Q: How does a nanobody grip a site where greasy side chains lie beside acidic ones, which are costly to strip of water? The target is acyl carrier protein from Bacillota.

Target: MLAKLKEIIASIMKIDVSGITEASRLKEDLKADSLDKINMLMALEEAYDIEMDEDEALAFKTVGDVVEYLAKEL

Starting nanobody: QVQLVESGGGLVQAGGSLRLSCAASGSLASLRFYGWYRQAPGKQRELVAAILRNGEAEYADSVKGRFTLSRDNAKNTVYLQMNSLKPEDTAVYYCNVKDRRQYWGQGTQVTVSS

A model of the two together, with the target as the first chain:
């Protein structure tokens, strides 16, 4: 789950994801802005065949928040 | 249930302008999210611009200051005004809308010649 999520982040943000952990913060550590978070929402919906609310995606603070959400949805 | 019809693409010289349109049908009253993606040959699809739920538009750095999103609620249509076009903007442009699930148009080709 984390490995696939890091691949999605790499494709969206064009960053080196090798140092990313569940503790990594989307805004502070990865420098994701609102457009990046929306792009991630769209990519996650396609990759996992799920439906996400925009409010839920914008509320994520860390990579771990995303992993936890996906674990509950899947 | 939602149909998207894209138009406005074409061939234009560098420095020129185009306005893309995406007319949406169906139950759009709850739609909160409109965006435009583009995909150049051999590249991944990238998000170019989106209107957030609060009505604010966000743009990719590569198009900021040149592209403008707008919306005509009476016509259920969103527009992407593209100014100061560059050859790098050449791609198929897709409009994307979300109402619980994502809907995509068929794409409209934009070609910018030097």
């Amino acid at each position: 789950m984390l490995a696939k999520l890091k691949e999605i982040i790499a494709s969206i943000m064009k960053i080196d994801v090798s140092g990313i952990t569940e503790a990594s913060r989307l805004k502070e550590d990865l420098k994701a802005d609102s457009l990046d978070k929306i792009n991630m929402l769209m990519a996650l919906e396609e990759a996992y065949d799920i439906e996400m609310d925009e409010d839920e995606a914008l509320a994520f603070k860390t990579v771990g928040d995303v992993v936890e959400y996906l674990a509950k949805e899947l | 249930q939602v149909q998207l019809v894209e138009s406005g693409g074409g061939l234009v010289q560098a420095g020129g302008s185009l306005r893309l349109s995406c007319a949406a049908s169906g139950s759009l009253a709850s739609l909160r999210f409109y965006g435009w993606y583009r995909q150049a040959p051999g590249k991944q699809r990238e998000l170019v611009a989106a209107i957030l739920r609060n009505g604010e538009a966000e743009y990719a750095d590569s198009v900021k200051g040149r592209f403008t999103l707008s919306r005509d609620n009476a016509k259920n249509t969103v527009y992407l005004q593209m100014n100061s076009l560059k050859p790098e903007d050449t791609a198929v442009y897709y409009c994307n809308v979300k109402d619980r699930r994502q809907y995509w148009g068929q794409g409209t080709q934009v070609t910018v010649s030097s």

A: Initially, binder Phe33, Leu47 and Leu52 cover target Leu35, Ile38 and Met42, while basic side chains pair with nearby carboxylates. Numbering is sequential along each chain, without an antibody scheme. All structures and outcomes here are computed, not measured.

Q: What do Leu52Val, Glu58Asp and Tyr59Phe in the nanobody's CDR2 do, together with Arg100Ser in CDR3?

A: Binder Leu52 rests on target Ile38, Glu58 on target Ser34 and Leu35; Tyr59 grazes that leucine, and Arg100 pairs with target Glu51. Predicted affinity is about unchanged, so the starting design remains the parent, the best so far. Val52 and Ser100 make only faint contact, which a new hydrogen bond from binder Gln44 to target Lys14 may offset.

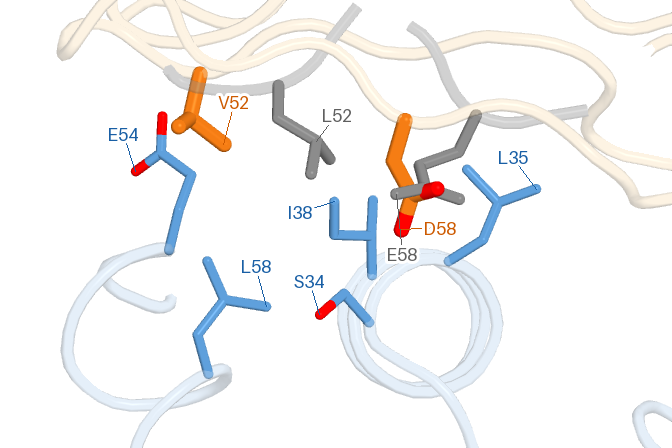
Leu52Val and Glu58Asp near target Leu35 and Ile38, with old side chains gray, new ones orange and target residues blue. Only one of the repeated predictions is pictured each time, with dashes for its possible hydrogen bonds; a bond that most other predictions lack is treated as absent in the text.

Q: And Phe33Ile, Glu58Phe and Lys98Phe?

A: Phe33 in CDR1 covers target Ile38 and Met42, and Glu58 meets target Ser34 and Leu35. Lys98 in CDR3 touches target Leu41, Met42 and the Met52 backbone, and pairs with Glu45. This mutant is expected to enhance affinity and becomes the parent.

The nanobody shifts: Ile33 meets target Met42, Phe58 adds target Ile38 and Leu58, and Phe98 lies across target Met42, Glu45 and Glu46. Binder Arg32 takes over the salt bridge to target Glu45. Broader nonpolar packing plausibly outweighs the ion pairs lost elsewhere.

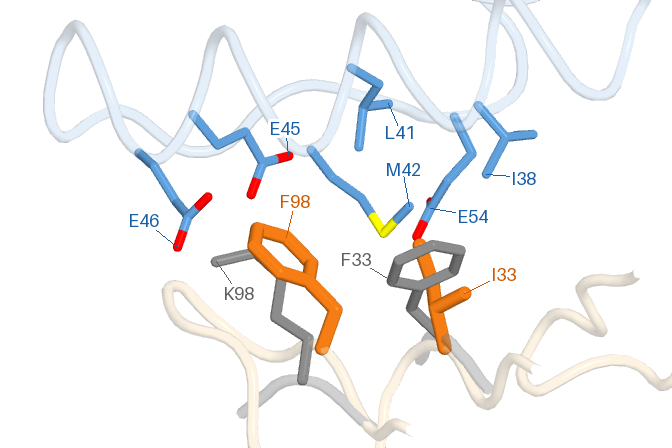
Lys98Phe and Phe33Ile near target Met42 and Glu45, with the old binder superimposed on the new pose.

Q: What about Ser30Ala with Arg100Lys?

A: Ser30 in CDR1 has no stable partner, while Arg100 now pairs with target Asp49. Enhanced affinity is expected, and both mutations are kept. Neither new residue holds a contact, so the interface leaves this unexplained.

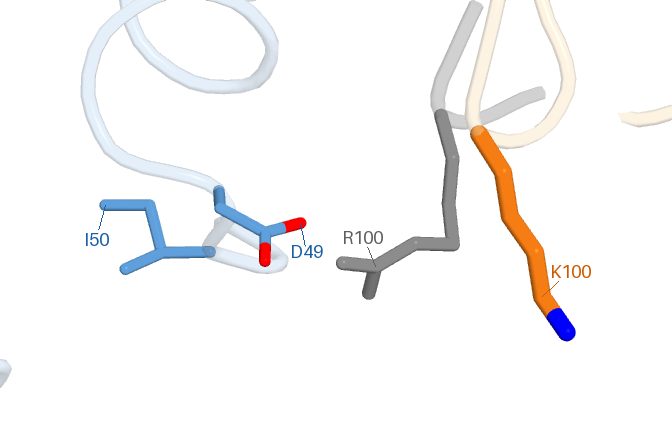
Arg100Lys near target Asp49 and Ile50.

Q: How do Tyr34Pro, Asn54Ser, Glu56Lys and Ala57Ile fare?

A: Of these CDR1 and CDR2 residues, only Glu56 has a steady target neighbor, the like-charged Asp55. The set is expected to enhance affinity and carries forward. Ser54 brushes target Glu54 and Asp55, the others make no lasting contact, and framework Tyr37 gains a hydrogen bond to target Asn39. Relief of repulsion may contribute.

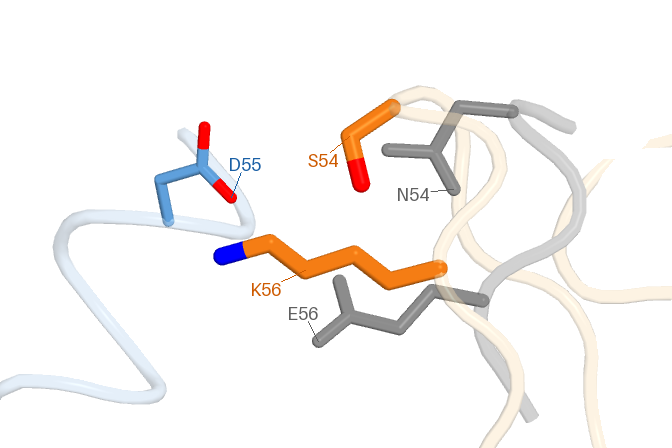
Asn54Ser and Glu56Lys near target Asp55.

Q: What follows from Leu52Met and Arg53His?

A: In CDR2, Leu52 now sits against target Ile38, Glu54 and Leu58, while Arg53 pairs with target Glu51 and makes a backbone hydrogen bond with target Glu54. The pair is expected to reduce affinity, so the parent stays. Met52 keeps the same neighbors and His53 the hydrogen bond, leaving the lost salt bridge as a likely cost.

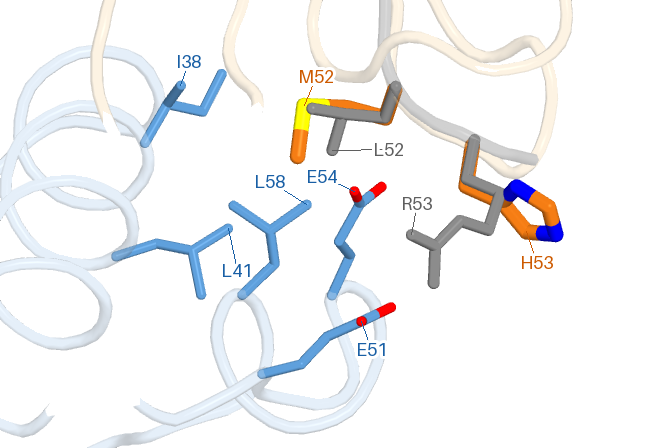
Leu52Met and Arg53His near target Ile38, Glu51 and Glu54.

Q: And Ile33Met, Leu52Arg and Ser54Lys?

A: Ile33 touches target Met42, Leu52 covers target Ile38, Glu54 and Leu58, and Ser54 skims target Glu54 and Asp55. A large reduction in affinity is expected, and the mutant is dropped. No reliable pose emerges, so it is only a guess that arginine's charge suits the nonpolar patch poorly.

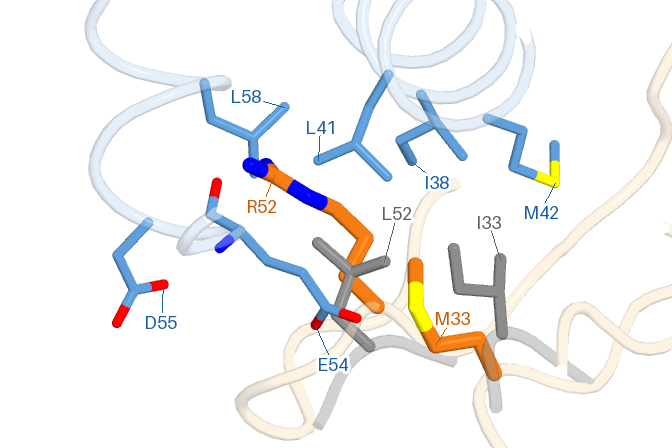
Leu52Arg and Ile33Met overlaid on the parent's pose near target Ile38, Met42 and Leu58.

Q: What about Arg32Thr with Phe98Leu?

A: Arg32 in CDR1 bridges target Glu45 and Glu54, and Phe98 lies on target Met42 and Glu45. These mutations are expected to reduce affinity sharply and are discarded. The binding geometry is uncertain, but threonine cannot form arginine's salt bridges, and leucine offers less surface than a ring.

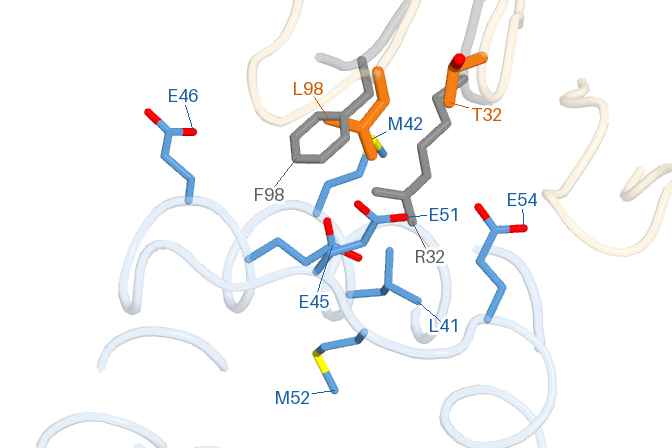
Phe98Leu and Arg32Thr overlaid on the parent's pose near target Met42, Glu45 and Glu54.

Q: How about Ser54Thr and Gln102Asn?

A: Ser54 lightly touches target Glu54 and Asp55, and Gln102 in CDR3 leans on target Met42. Expected affinity falls steeply, so the parent stands. Thr54 behaves like serine, but the shorter Asn102 scarcely reaches the methionine. That loss may matter more than a new salt bridge from binder Lys100 to target Asp49.

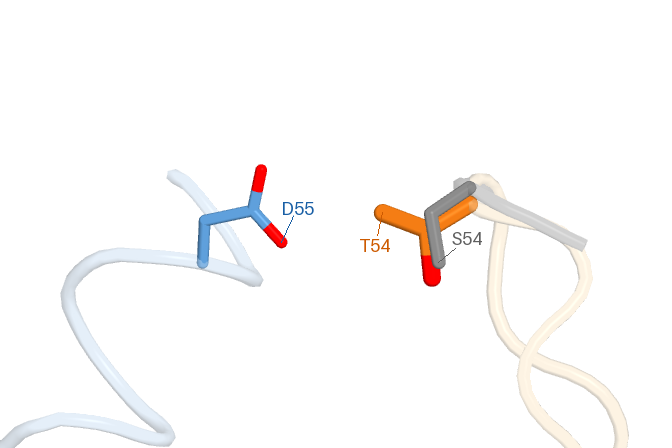
Ser54Thr near target Asp55.

Q: What do Asn96Thr and Asp99Arg do in CDR3?

A: Asn96 grazes target Met42, and Asp99 has no regular partner. Together the mutations are expected to enhance affinity, giving a new parent. Neither new residue steadily touches the target, though a more positive loop may suit this acidic protein from a distance.

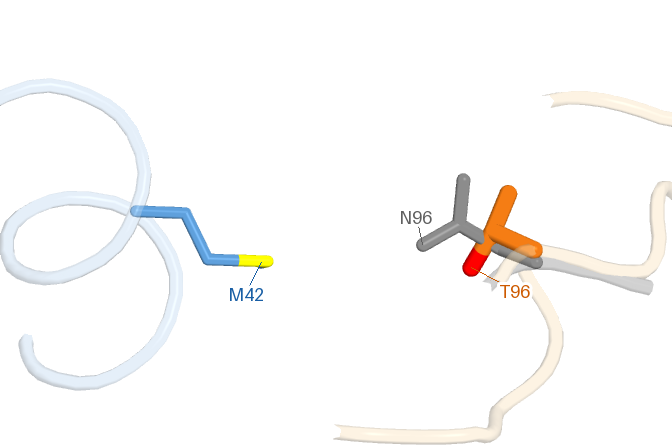
Asn96Thr near target Met42.

Q: And Leu31Phe with Phe58Tyr?

A: Leu31 in CDR1 makes no lasting contact, while Phe58 covers target Ser34, Ile38 and Leu58. The expectation is enhanced affinity, and both join the parent. Tyr58 keeps the same partners while adding a hydroxyl, and Phe31 gains none, so the contacts offer no clear reason.

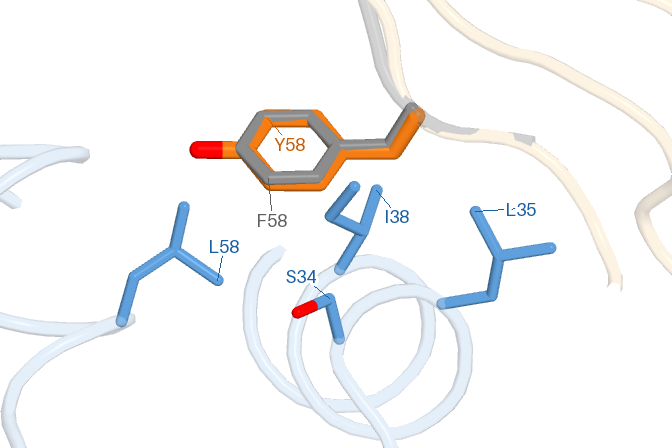
Phe58Tyr near target Ser34, Ile38 and Leu58.

Q: What happens with Arg32Met, Leu52Met and Phe98Leu?

A: Arg32 pairs with target Glu45 and Glu54, Leu52 meets target Ile38, Glu54 and Leu58, and Phe98 covers target Met42 and Glu45. This combination is expected to reduce affinity greatly and is set aside. Met32 disengages, Met52 trades target Leu58 for Leu41, and Leu98 keeps its neighbors. Losing the charge at binder position 32 probably hurts, even though binder Arg53 picks up target Glu45.

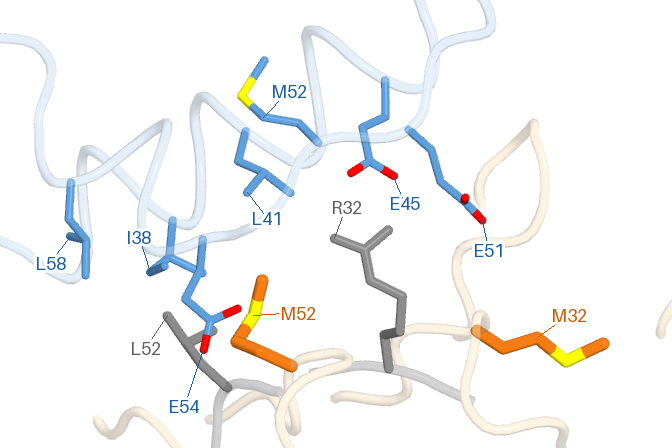
Leu52Met and Arg32Met near target Ile38, Glu45 and Glu54.

Q: And Leu52Val, Tyr59Phe, Phe98Leu and Arg101Lys?

A: Leu52 and Phe98 start as just described, while Tyr59 and Arg101 brush target Leu35 and Glu46, respectively. Much lower affinity is expected, so none is kept. Val52 loses target Glu54, Leu98 loses target Glu45, Phe59 changes little and Lys101 disengages. Smaller side chains may leave the interface underfilled.

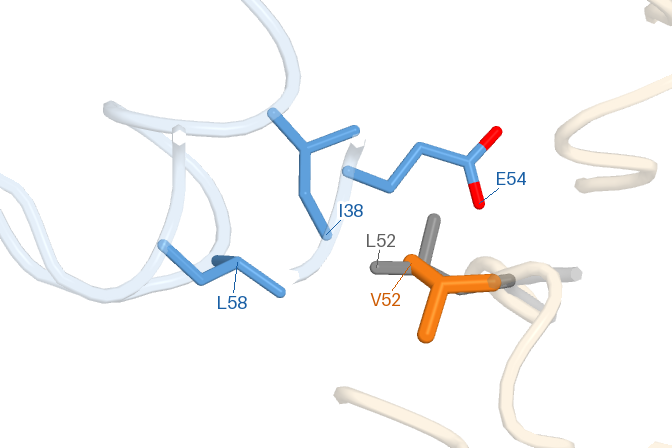
Leu52Val near target Ile38, Glu54 and Leu58.

Q: What of Arg32Lys, Ile33Val, Arg53Lys and Lys100Tyr?

A: The arginines pair with target Glu45, Glu54 and Glu51, Ile33 touches target Met42, and Lys100 skims target Glu46. The mutant is expected to reduce affinity markedly, and the parent holds. Val33 retains its contact and Tyr100 touches only lightly, but the salt bridges to target Glu54 and Glu51 vanish. Lysine keeps the charge yet may lack the reach of arginine's broad guanidinium group.

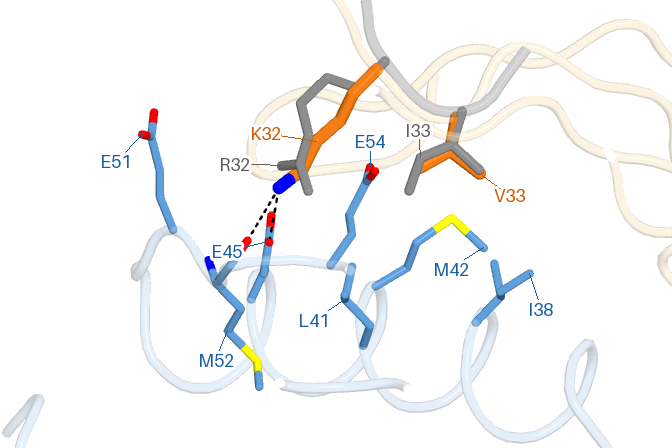
Arg32Lys and Ile33Val near target Met42, Glu45 and Glu54.

Q: How do Leu52Ala and Arg101Asp fare?

A: Leu52 lies against target Ile38, Glu54 and Leu58, and Arg101 grazes target Glu46. With a large reduction in affinity expected, both are rejected. There is no dependable pose to inspect, though alanine could leave a gap and aspartate could repel the target's acids.

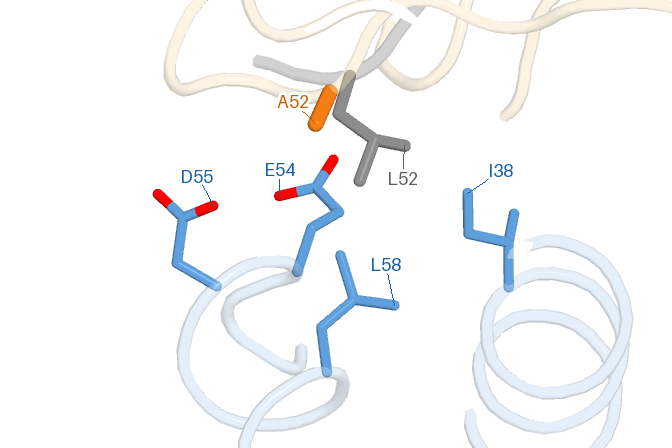
Leu52Ala near target Ile38, Glu54 and Leu58.

Q: What about Phe98Lys and Lys100Arg?

A: Phe98 rests on target Met42 and Glu45, and Lys100 just reaches target Glu46. Restoring these starting residues is expected to reduce affinity substantially, so the parent stays. Lys98 keeps both neighbors and pairs with target Glu45, and Arg100 brushes target Glu46 and Asp49, but binder Gln102 loses its packing against target Met42. An added ion pair apparently cannot replace the packing around that methionine.

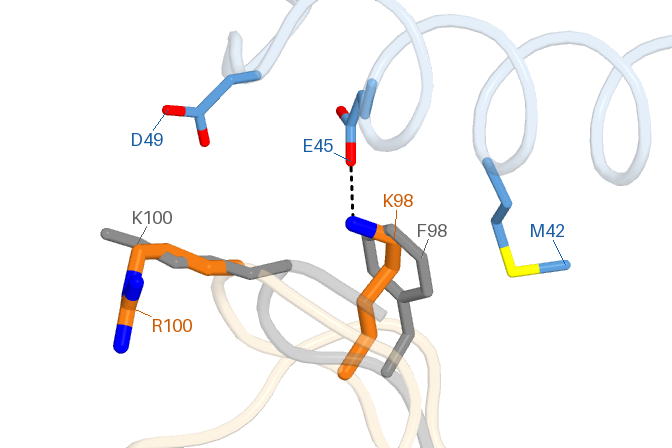
Phe98Lys and Lys100Arg near target Met42, Glu45 and Asp49.

Q: And Tyr59Leu with Gln102Asp?

A: Tyr59 skims target Leu35, and Gln102 presses against target Met42. Affinity is expected to drop far below the parent's, and neither is retained. The mutant cannot be placed reliably, but a short, charged aspartate seems a poor partner for a methionine near glutamates.

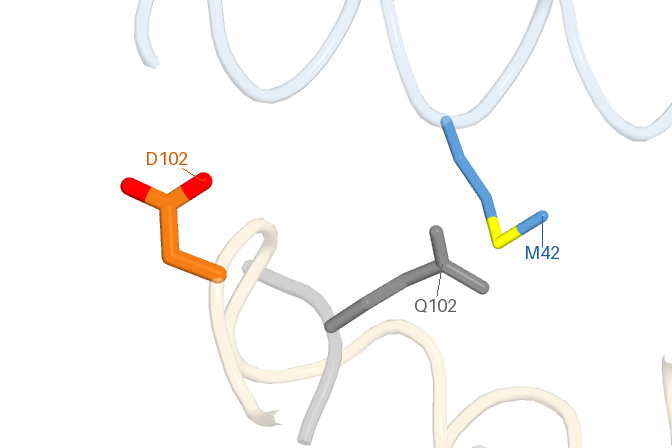
Gln102Asp overlaid on the parent's pose near target Met42.

Q: What do Tyr58Glu and Phe98Lys do?

A: Tyr58 covers target Ser34, Ile38 and Leu58, and Phe98 covers target Met42 and Glu45. Replacing both rings is expected to reduce affinity severely, so they stay. Glu58 reaches only target Ser34 and Leu35; Lys98 again pairs with target Glu45 while binder Gln102 loses its packing. Poorer nonpolar coverage is the likely cost.

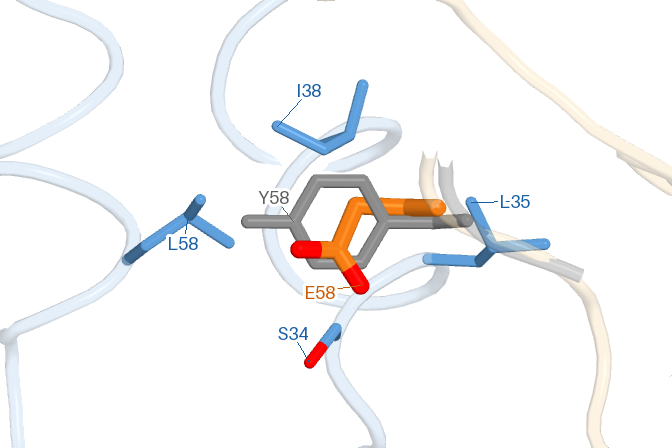
Tyr58Glu near target Ser34, Leu35, Ile38 and Leu58.

Q: And Ile33Trp, Tyr59Leu and Lys100His?

A: Ile33 sits on target Met42, while Tyr59 and Lys100 brush target Leu35 and Glu46, respectively. Greatly reduced affinity is expected, and the parent is unchanged. No trustworthy pose results; tryptophan may crowd the interface, though Tyr59Leu also appears in another mutant with an uncertain pose.

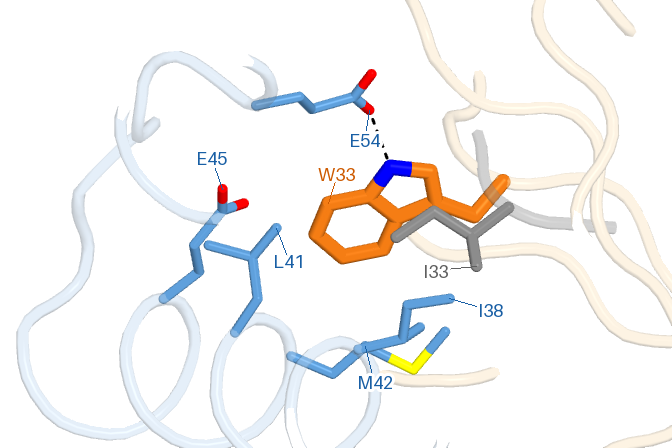
Ile33Trp near target Ile38, Leu41 and Met42.

Q: Which design is best overall?

A: It is the parent completed by Leu31Phe and Phe58Tyr, with a confidently modelled interface and far higher predicted affinity than the start. It also carries Ser30Ala, Phe33Ile, Tyr34Pro, Asn54Ser, Glu56Lys, Ala57Ile, Asn96Thr, Lys98Phe, Asp99Arg and Arg100Lys.

Its sequence: QVQLVESGGGLVQAGGSLRLSCAASGSLAAFRIPGWYRQAPGKQRELVAAILRSGKIYYADSVKGRFTLSRDNAKNTVYLQMNSLKPEDTAVYYCTVFRKRQYWGQGTQVTVSS

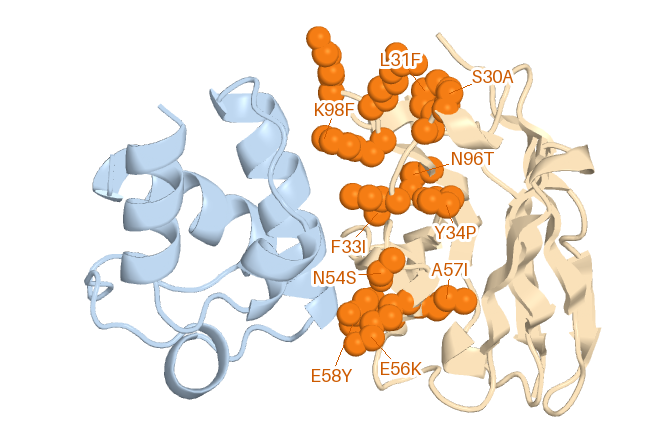
The whole final complex, with the target pale blue, the binder pale orange and side chains that differ from the start as orange spheres.

Q: So what does this target want from a binder?

A: The predictions favor close nonpolar cover of its helical face. Binder Leu52 and an aromatic ring at position 58 cover target Ile38 and Leu58, while binder Ile33, Phe98 and Gln102 surround target Met42. The framework helps, with Leu47 against target Leu35 and Ile38, and Tyr37 hydrogen-bonded to target Asn39.

Beside that patch, they favor arginines at binder positions 32 and 53 to meet target Glu45, Glu54 and Glu51, and fewer acidic residues in the loops. They disfavor shrinking or charging the packing residues, adding bulk at binder position 33, and swapping those arginines even for lysine. Because the mutations always come in groups, each preference for a single position remains an inference.